# Substitutions in a minibinder against endoribonuclease L-PSP

The binder covered a surface of endoribonuclease L-PSP where a polar, charged helix lay beside loops bearing aromatic and aliphatic side chains.

Target sequence: MSSINRYNVNEEYAYSGIVEAGDFVFLSFCVGNVGASIENQINGALDDMENRLAKLNLTLQSVVKVDVLLKDAWNIPVMEKVFKERFKGTYPARKTIQTEFAHIGGPDGLHVQIDAIAYKK

Starting 88-residue minibinder: MSEKEVEEAIKLAKEVIKKILKEGGYSEDSDAYQDLKEILDYLEKKKSFSEKEVKKAIRKLLVTMNSNGIFMKKKFMPGYLELVKILQ

Predicted starting complex, target first:
Amino acid sequence: MSSINRYNVNEEYAYSGIVEAGDFVFLSFCVGNVGASIENQINGALDDMENRLAKLNLTLQSVVKVDVLLKDAWNIPVMEKVFKERFKGTYPARKTIQTEFAHIGGPDGLHVQIDAIAYKK
Amino acid sequence: MSEKEVEEAIKLAKEVIKKILKEGGYSEDSDAYQDLKEILDYLEKKKSFSEKEVKKAIRKLLVTMNSNGIFMKKKFMPGYLELVKILQ
């Protein structure tokens, strides 16, 4: 039987933080350090991502696709700087957009969300 | 961080977790509840913390709140923001 496993399920908002489906792992939006500088928030989102992947013995190097959502596109160079530091040459496919976030009740200081797809090998 | 600041940070972290476990509506078998309970047990069992140890625990707490979407609930946001400030 092909298995689909779900972790960090949020019943109130109807999403899974992690969906493991065959060889692929899907991560819902990753965030972190909300209220801090944009550089800290980008690193916090990648820390969140690393934590979720670790449940499945995966690392950032397992990530093959990201969508980066930024409140302010002027922060793309900062996001790219952090990506160079964290992915260390093994870069995922990436879409980057500027957008208003769907979470209306979210914190005023939320400036980045990153979702991801990882490949287990 | 001073020894007093370490103690205050630990107290805050415990209070944040306890509020979530009491008021969050998470079932005891959910990932959110189990992950938070594990952190709370660690914080209650250990009698003293270095600055490095308390920051590591707070970082784990924040990541747990992020990964489980807990920060999106307004009643938990003030505690979340206080914890972020401690790590800055």
């Amino acid at each position: 039987m092909s298995s689909i496993n779900r972790y960090n399920v949020n019943e109130e908002y109807a999403y899974s933080g992690i969906v493991e489906a065959g060889d692929f792992v899907f991560l819902s939006f990753c965030v972190g350090n909300v209220g801090a500088s944009i550089e800290n928030q980008i690193n916090g989102a990648l820390d969140d991502m690393e934590n979720r992947l670790a449940k499945l013995n995966l690392t950032l190097q397992s990530v093959v696709k990201v969508d980066v959502l930024l409140k302010d596109a002027w922060n793309i160079p900062v996001m790219e700087k952090v990506f160079k530091e964290r992915f260390k040459g093994t870069y995922p496919a990436r879409k980057t957009i500027q957008t208003e976030f769907a979470h209306i009740g979210g914190p005023d200081g939320l400036h980045v969300q990153i979702d991801a797809i990882a490949y287990k090998k | 961080m001073s020894e007093k600041e370490v103690e205050e940070a630990i107290k805050l972290a415990k209070e944040v977790i306890k509020k979530i476990l009491k008021e969050g509506g998470y079932s005891e078998d959910s990932d959110a509840y189990q992950d938070l309970k594990e952190i709370l047990d660690y914080l209650e069992k250990k009698k003293s913390f270095s600055e490095k140890e308390v920051k590591k625990a707070i970082r784990k707490l924040l990541v747990t709140m992020n990964s489980n979407g807990i920060f999106m609930k307004k009643k938990f946001m003030p505690g979340y923001l206080e914890l972020v400030k401690i790590l800055q």

All structures and changes in binding were computed predictions, not measurements. Each trial modified the current lead, initially the starting design, and was compared with it. Residues belong to the binder unless labelled as the target's.

## 1. Q88->L

Q88->L, at the C-terminus, was predicted to be neutral. Glutamine grazed target G35 and A36, whereas leucine rested against target N33 and N40. This peripheral packing apparently added little, and the substitution was not kept.

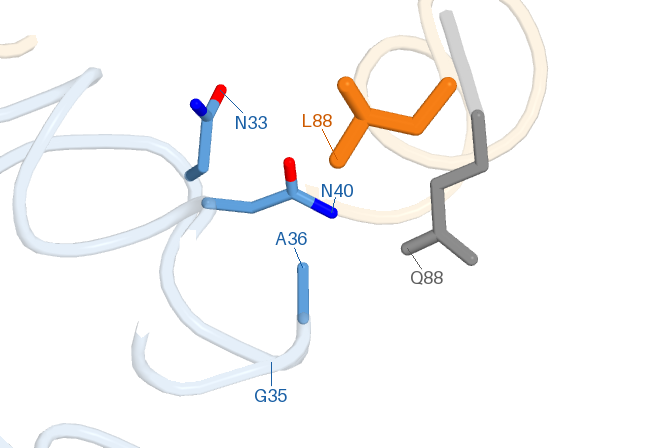
Q88->L near target N33, G35, A36 and N40, with the old side chain gray, the new one orange and target residues blue. Only one of the repeated predictions is pictured each time, with dashes for its possible hydrogen bonds; the text follows the consensus of the predictions, so the two can differ.

## 2. S67->E

S67->E, in helix 3, was predicted to diminish binding sharply. Serine had hydrogen-bonded to target D48, and the variant could not be placed reliably on the target. A longer, negative side chain probably crowded the site and repelled that aspartate. Serine stayed.

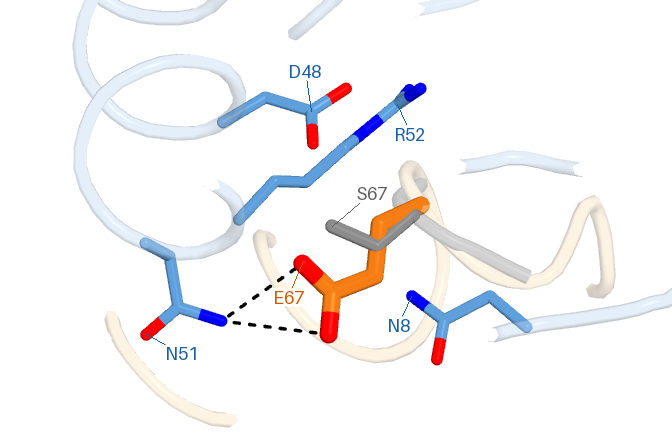
S67->E beside target N8, D48, N51 and R52.

## 3. V63->A

V63->A, also in helix 3, came out ahead in the prediction and became the current lead. Alanine preserved valine's contact with target N51, while hydrogen bonds appeared from the S67 backbone to target D48 and from N68 to target N8. Removing the branched side chain may have let the helix settle closer.

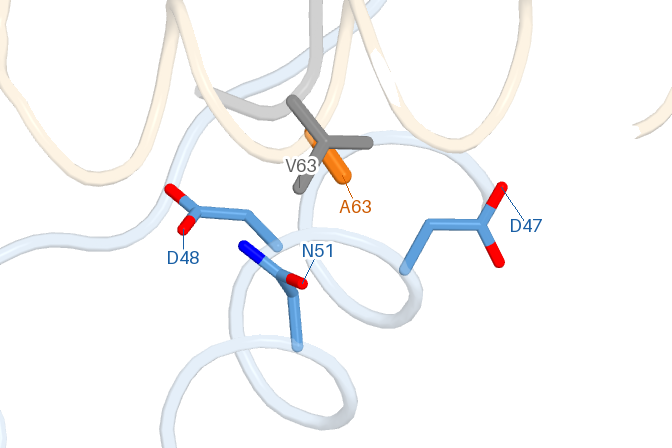
V63->A with target D47, D48 and N51.

## 4. A63->R

A63->R was predicted to be strongly deleterious and was discarded. Alanine had sat against target N51, but arginine yielded no dependable model of the complex. Although acidic target residues lay nearby, the site appeared to lack room for a long cation.

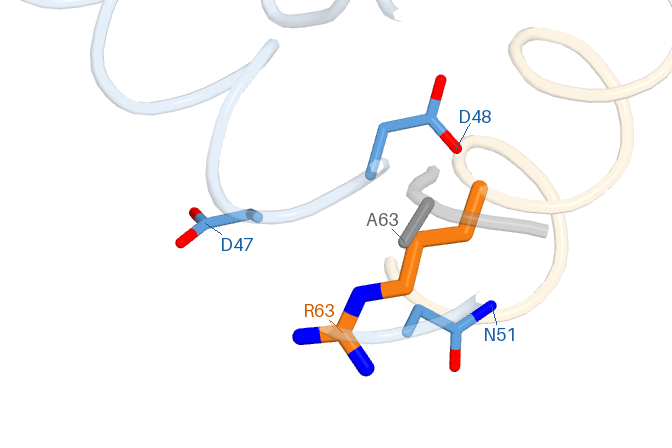
A63->R facing target D47, D48 and N51.

## 5. M72->F

M72->F, in the loop after helix 3, left predicted binding about level, so methionine remained. It had touched target Y13, Y15, F29 and H103, whereas phenylalanine reached only target Y13 and F29. Aromatic packing may have compensated for the lost reach of the flexible chain.

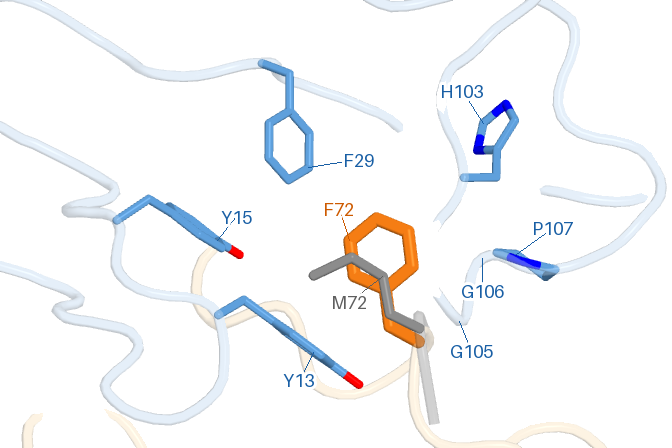
M72->F among target Y13, Y15, F29 and H103.

## 6. N66->S

N66->S, in helix 3, was predicted to boost binding and was carried forward. Like asparagine, serine hydrogen-bonded to the backbone of target V31 and lay against target V31 and D48. Meanwhile, F71 exchanged contact with target F29 for target V34. Making the same bond with less bulk plausibly suited a tight site.

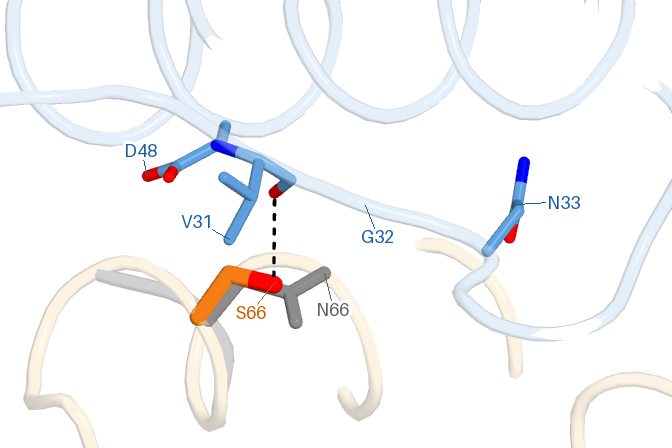
N66->S beside target V31, G32, N33 and D48.

## 7. M77->E

The prediction for M77->E, in helix 4, was neutral, and the current lead stood. Methionine had no persistent target contact in that design, and glutamate only brushed target G105 and G106. Neither seemed engaged enough to matter.

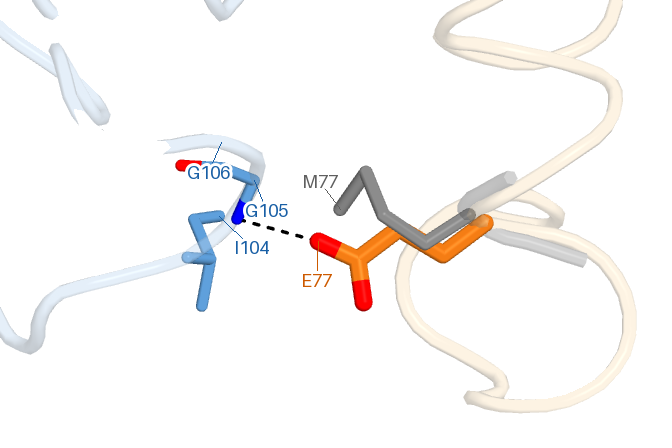
M77->E near target I104, G105 and G106.

## 8. T64->Q + S66->W + N68->Q

T64->Q + S66->W + N68->Q, all in helix 3, came out far behind in the prediction and was dropped. Beforehand, T64 had skimmed target N51, S66 had bonded to the target V31 backbone, and N68 had hydrogen-bonded to target N8 and, through its own backbone, target N10. No trustworthy binding arrangement emerged afterward. Crowding by tryptophan was plausible, but the effects could not be separated.

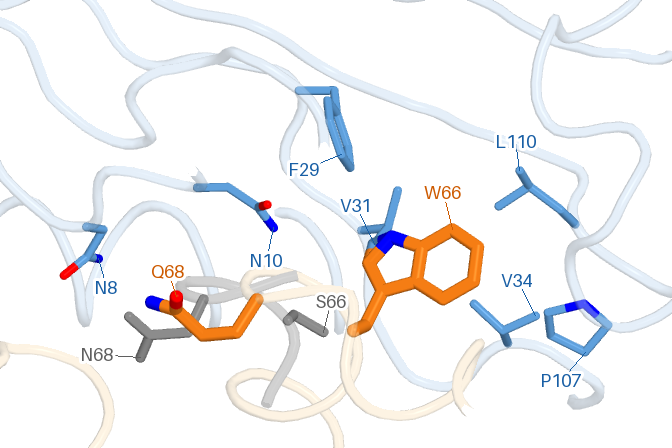
S66->W + N68->Q with target N8, N10, F29, V31 and V34.

## 9. S66->K

S66->K was predicted to diminish binding greatly, and serine was retained. Serine had fitted against target V31 and D48, whereas the lysine variant's placement was uncertain. Lysine's length probably outweighed any attraction to the aspartate.

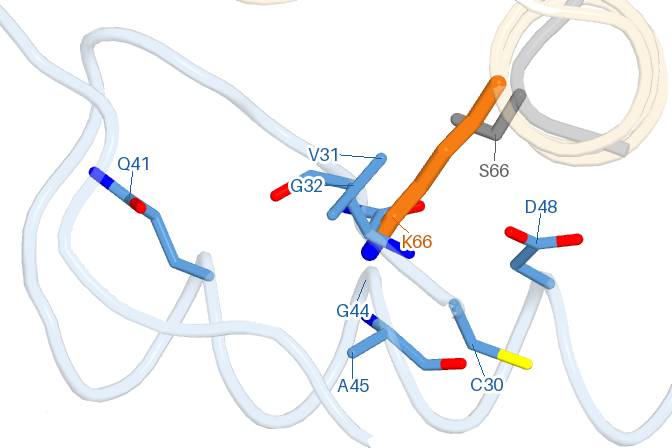
S66->K laid onto the earlier design's pose, near target V31, G32, G44 and D48.

## 10. D31->A

D31->A, in helix 2, was predicted to be deleterious and was not adopted. Aspartate had packed against target N8, hydrogen-bonded to its backbone and formed a salt bridge with target K55. Alanine scarcely reached either residue, and N68 lost its bond to target N8. New hydrogen bonds from S67 to target N8 and D48, and Q88 packing against target A36, apparently did not compensate.

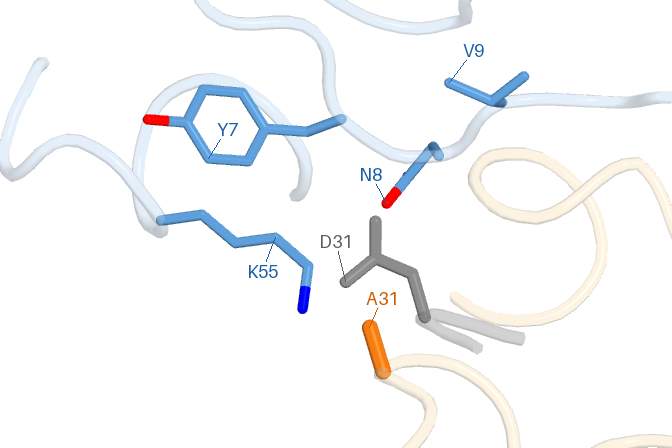
D31->A with target Y7, N8, V9 and K55.

## 11. D31->N

With D31->N, the design came out behind in the prediction, so aspartate stayed. Asparagine preserved the packing and backbone hydrogen bond at target N8 but lacked the salt bridge to target K55. Both replacements at this position thus pointed to the negative charge as important, although both also cost N68 its bond to target N8.

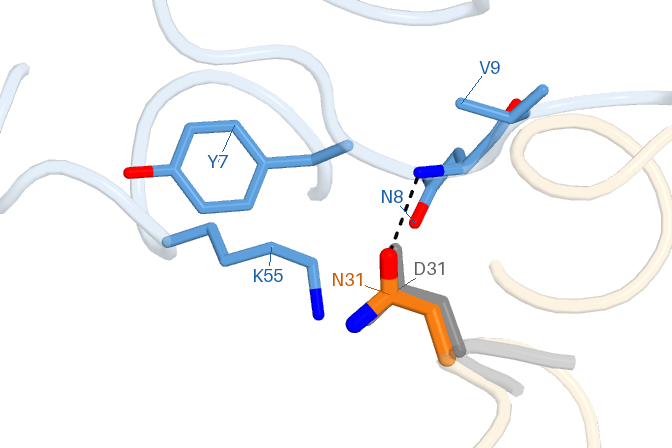
D31->N beside target Y7, N8, V9 and K55.

## 12. R59->M

R59->M, in helix 3, was predicted to diminish binding and was set aside. Arginine had formed a salt bridge with target D47, which methionine hardly contacted. That ion pair seemed worth more than relief from the nearby positive charge of target R86.

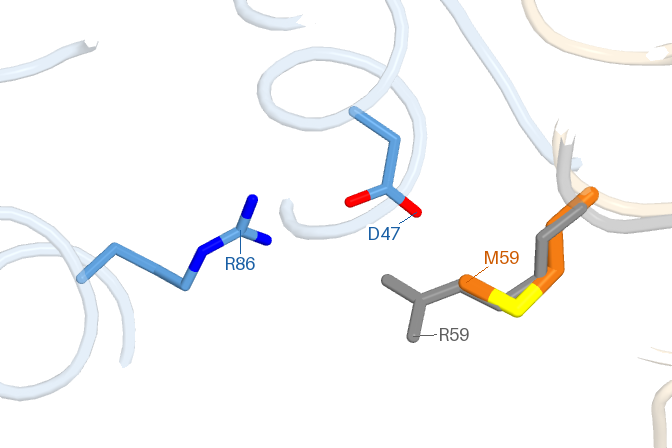
R59->M with target D47 and R86.

## 13. A63->K + M72->L + K73->S

A63->K + M72->L + K73->S was predicted to be highly deleterious, leaving the current lead in place. K63 still met target D47 and N51. L72 kept methionine's packing against target Y13, Y15, F29 and I104, and its backbone bonded to target Y13. However, S73 gave up lysine's salt bridge with target E12, and the links from R59 to target D47 and N68 to target N8 disappeared. These losses may have outweighed new contacts elsewhere, but no single substitution could be blamed.

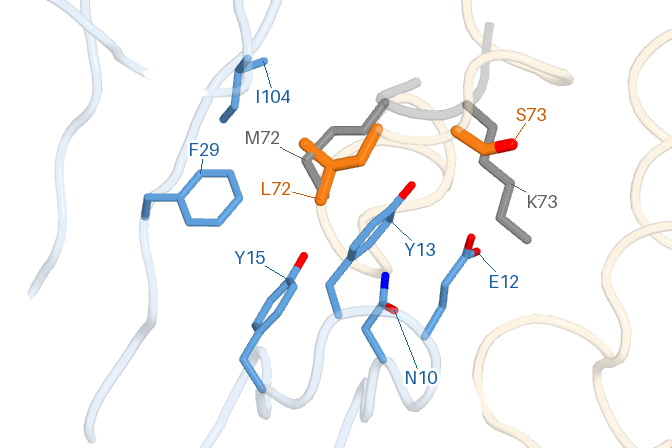
M72->L + K73->S near target E12, Y13, Y15, F29 and I104.

## 14. V84->Q

V84->Q, in helix 4, fell behind in the prediction, and valine was kept. Glutamine maintained the packing against target N33 and added a hydrogen bond to the target V34 backbone. The contacts did not explain the decline.

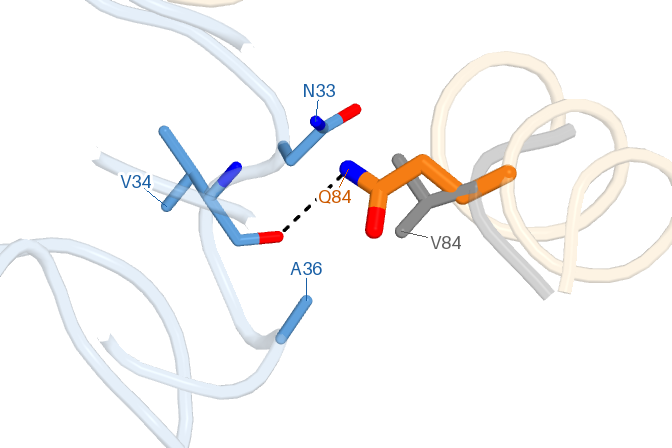
V84->Q with target N33, V34 and A36.

## 15. S66->E

For S66->E, predicted binding was greatly diminished, and serine remained. Glutamate replaced the hydrogen bond to the target V31 backbone with one to the target N33 backbone, while bringing negative charge close to target D48. Repulsion probably contributed, but lysine had also fared poorly, suggesting size as the shared problem.

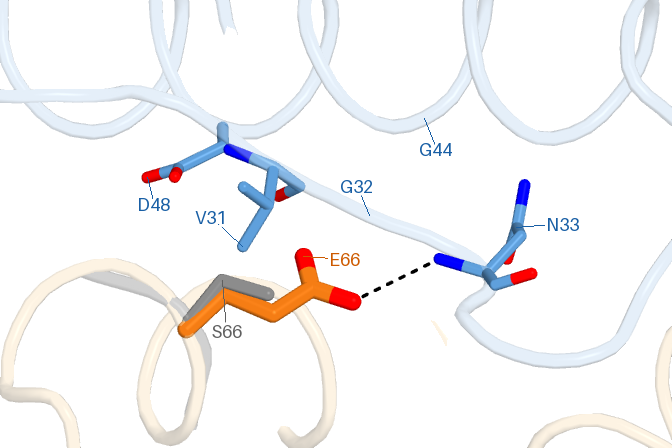
S66->E among target V31, G32, N33, G44 and D48.

## 16. K14->I + F71->W + M77->E

K14->I + F71->W + M77->E was predicted to be beneficial, and all three entered the current lead. Position 14, in helix 1, had no lasting target contact before or after. In the loop, W71 retained phenylalanine's contacts with target V31 and V34 and extended to target H103, G106 and P107. E77 and Y80 now leaned on target P107, and M72 formed a backbone-to-backbone hydrogen bond with target G106.

Because M77->E alone had been neutral, wider coverage by the indole ring was a plausible explanation, although no variant isolated it.

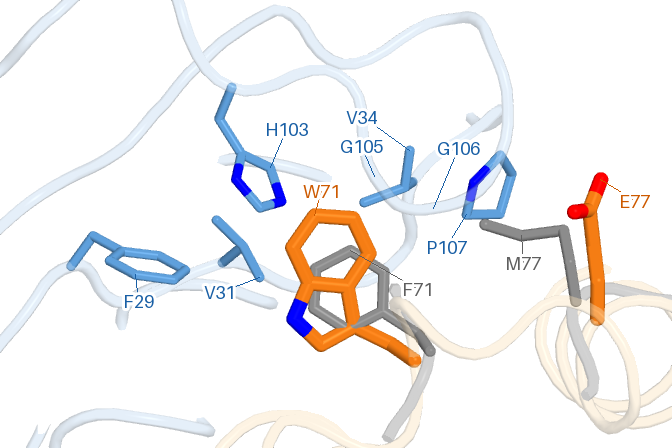
F71->W + M77->E with target V31, V34, H103, G106 and P107.

## 17. S67->R

S67->R came out far behind in the prediction and was rejected. Serine had hydrogen-bonded to target D48 and N51 and touched target R52. Arginine lost those bonds and lay against target N8, R52 and K55, close to the lysine's like charge. The R59 salt bridge to target D47 and the K60 hydrogen bond to target N51 also vanished. As with glutamate, a long, charged side chain appeared unsuited to this site.

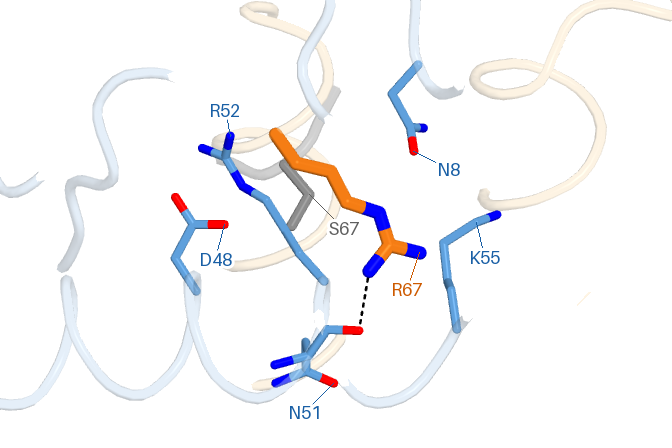
S67->R beside target N8, D48, N51, R52 and K55.

## 18. L81->K

L81->K, in helix 4, was predicted to be neutral and was not retained. Both side chains rested on target P107, suggesting that lysine's aliphatic stem could stand in for leucine.

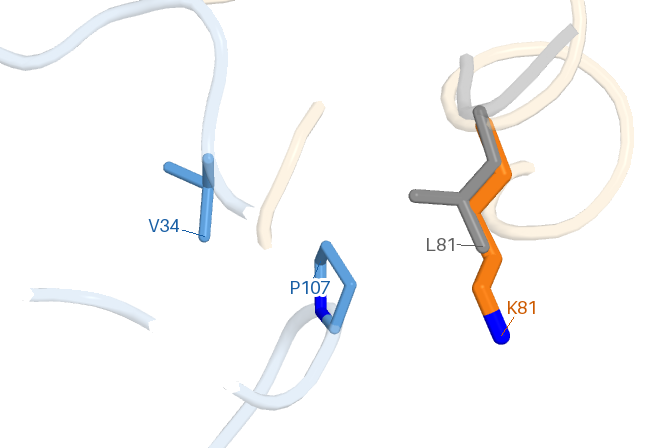
L81->K near target V34 and P107.

## Final design and target preferences

The best design, from trial 16, carried K14->I + V63->A + N66->S + F71->W + M77->E. It came out far ahead of the starting design in the prediction, with a confidently modelled interface.

Final sequence: MSEKEVEEAIKLAIEVIKKILKEGGYSEDSDAYQDLKEILDYLEKKKSFSEKEVKKAIRKLLATMSSNGIWMKKKFEPGYLELVKILQ

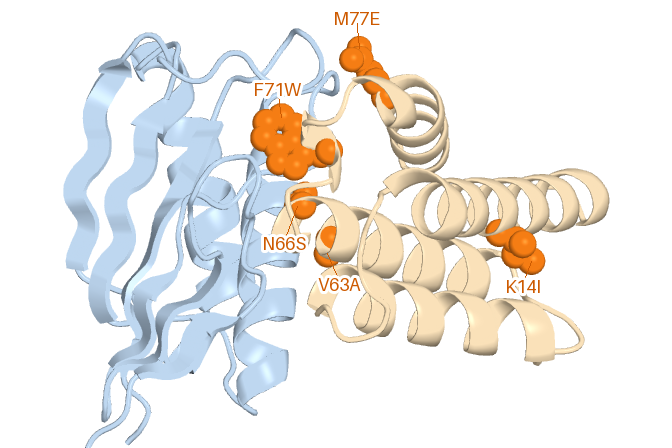
The final complex, with the target pale blue, the binder pale orange and side chains differing from the start as orange spheres.

The predictions favored small residues where helix 3 met the target: alanine at 63 against target D47 and N51, and hydrogen-bonding serines at 66, for the target V31 backbone, and 67, for target D48 and N51. Around them, they favored complementary charges, with D31 opposite target K55 and R59 opposite target D47. D35 and K73 also paired with target K55 and E12, respectively, but were not tested individually.

Against the target's loops, the favored design placed large hydrophobic side chains, tryptophan at 71 and methionine at 72, where phenylalanine was comparable. Valine was preferred to glutamine at 84, while positions 77, 81 and 88 tolerated the substitutions tried. Above all, the predictions argued against removing the flanking salt bridges or placing long side chains, even ones of complementary charge, at 63, 66 or 67.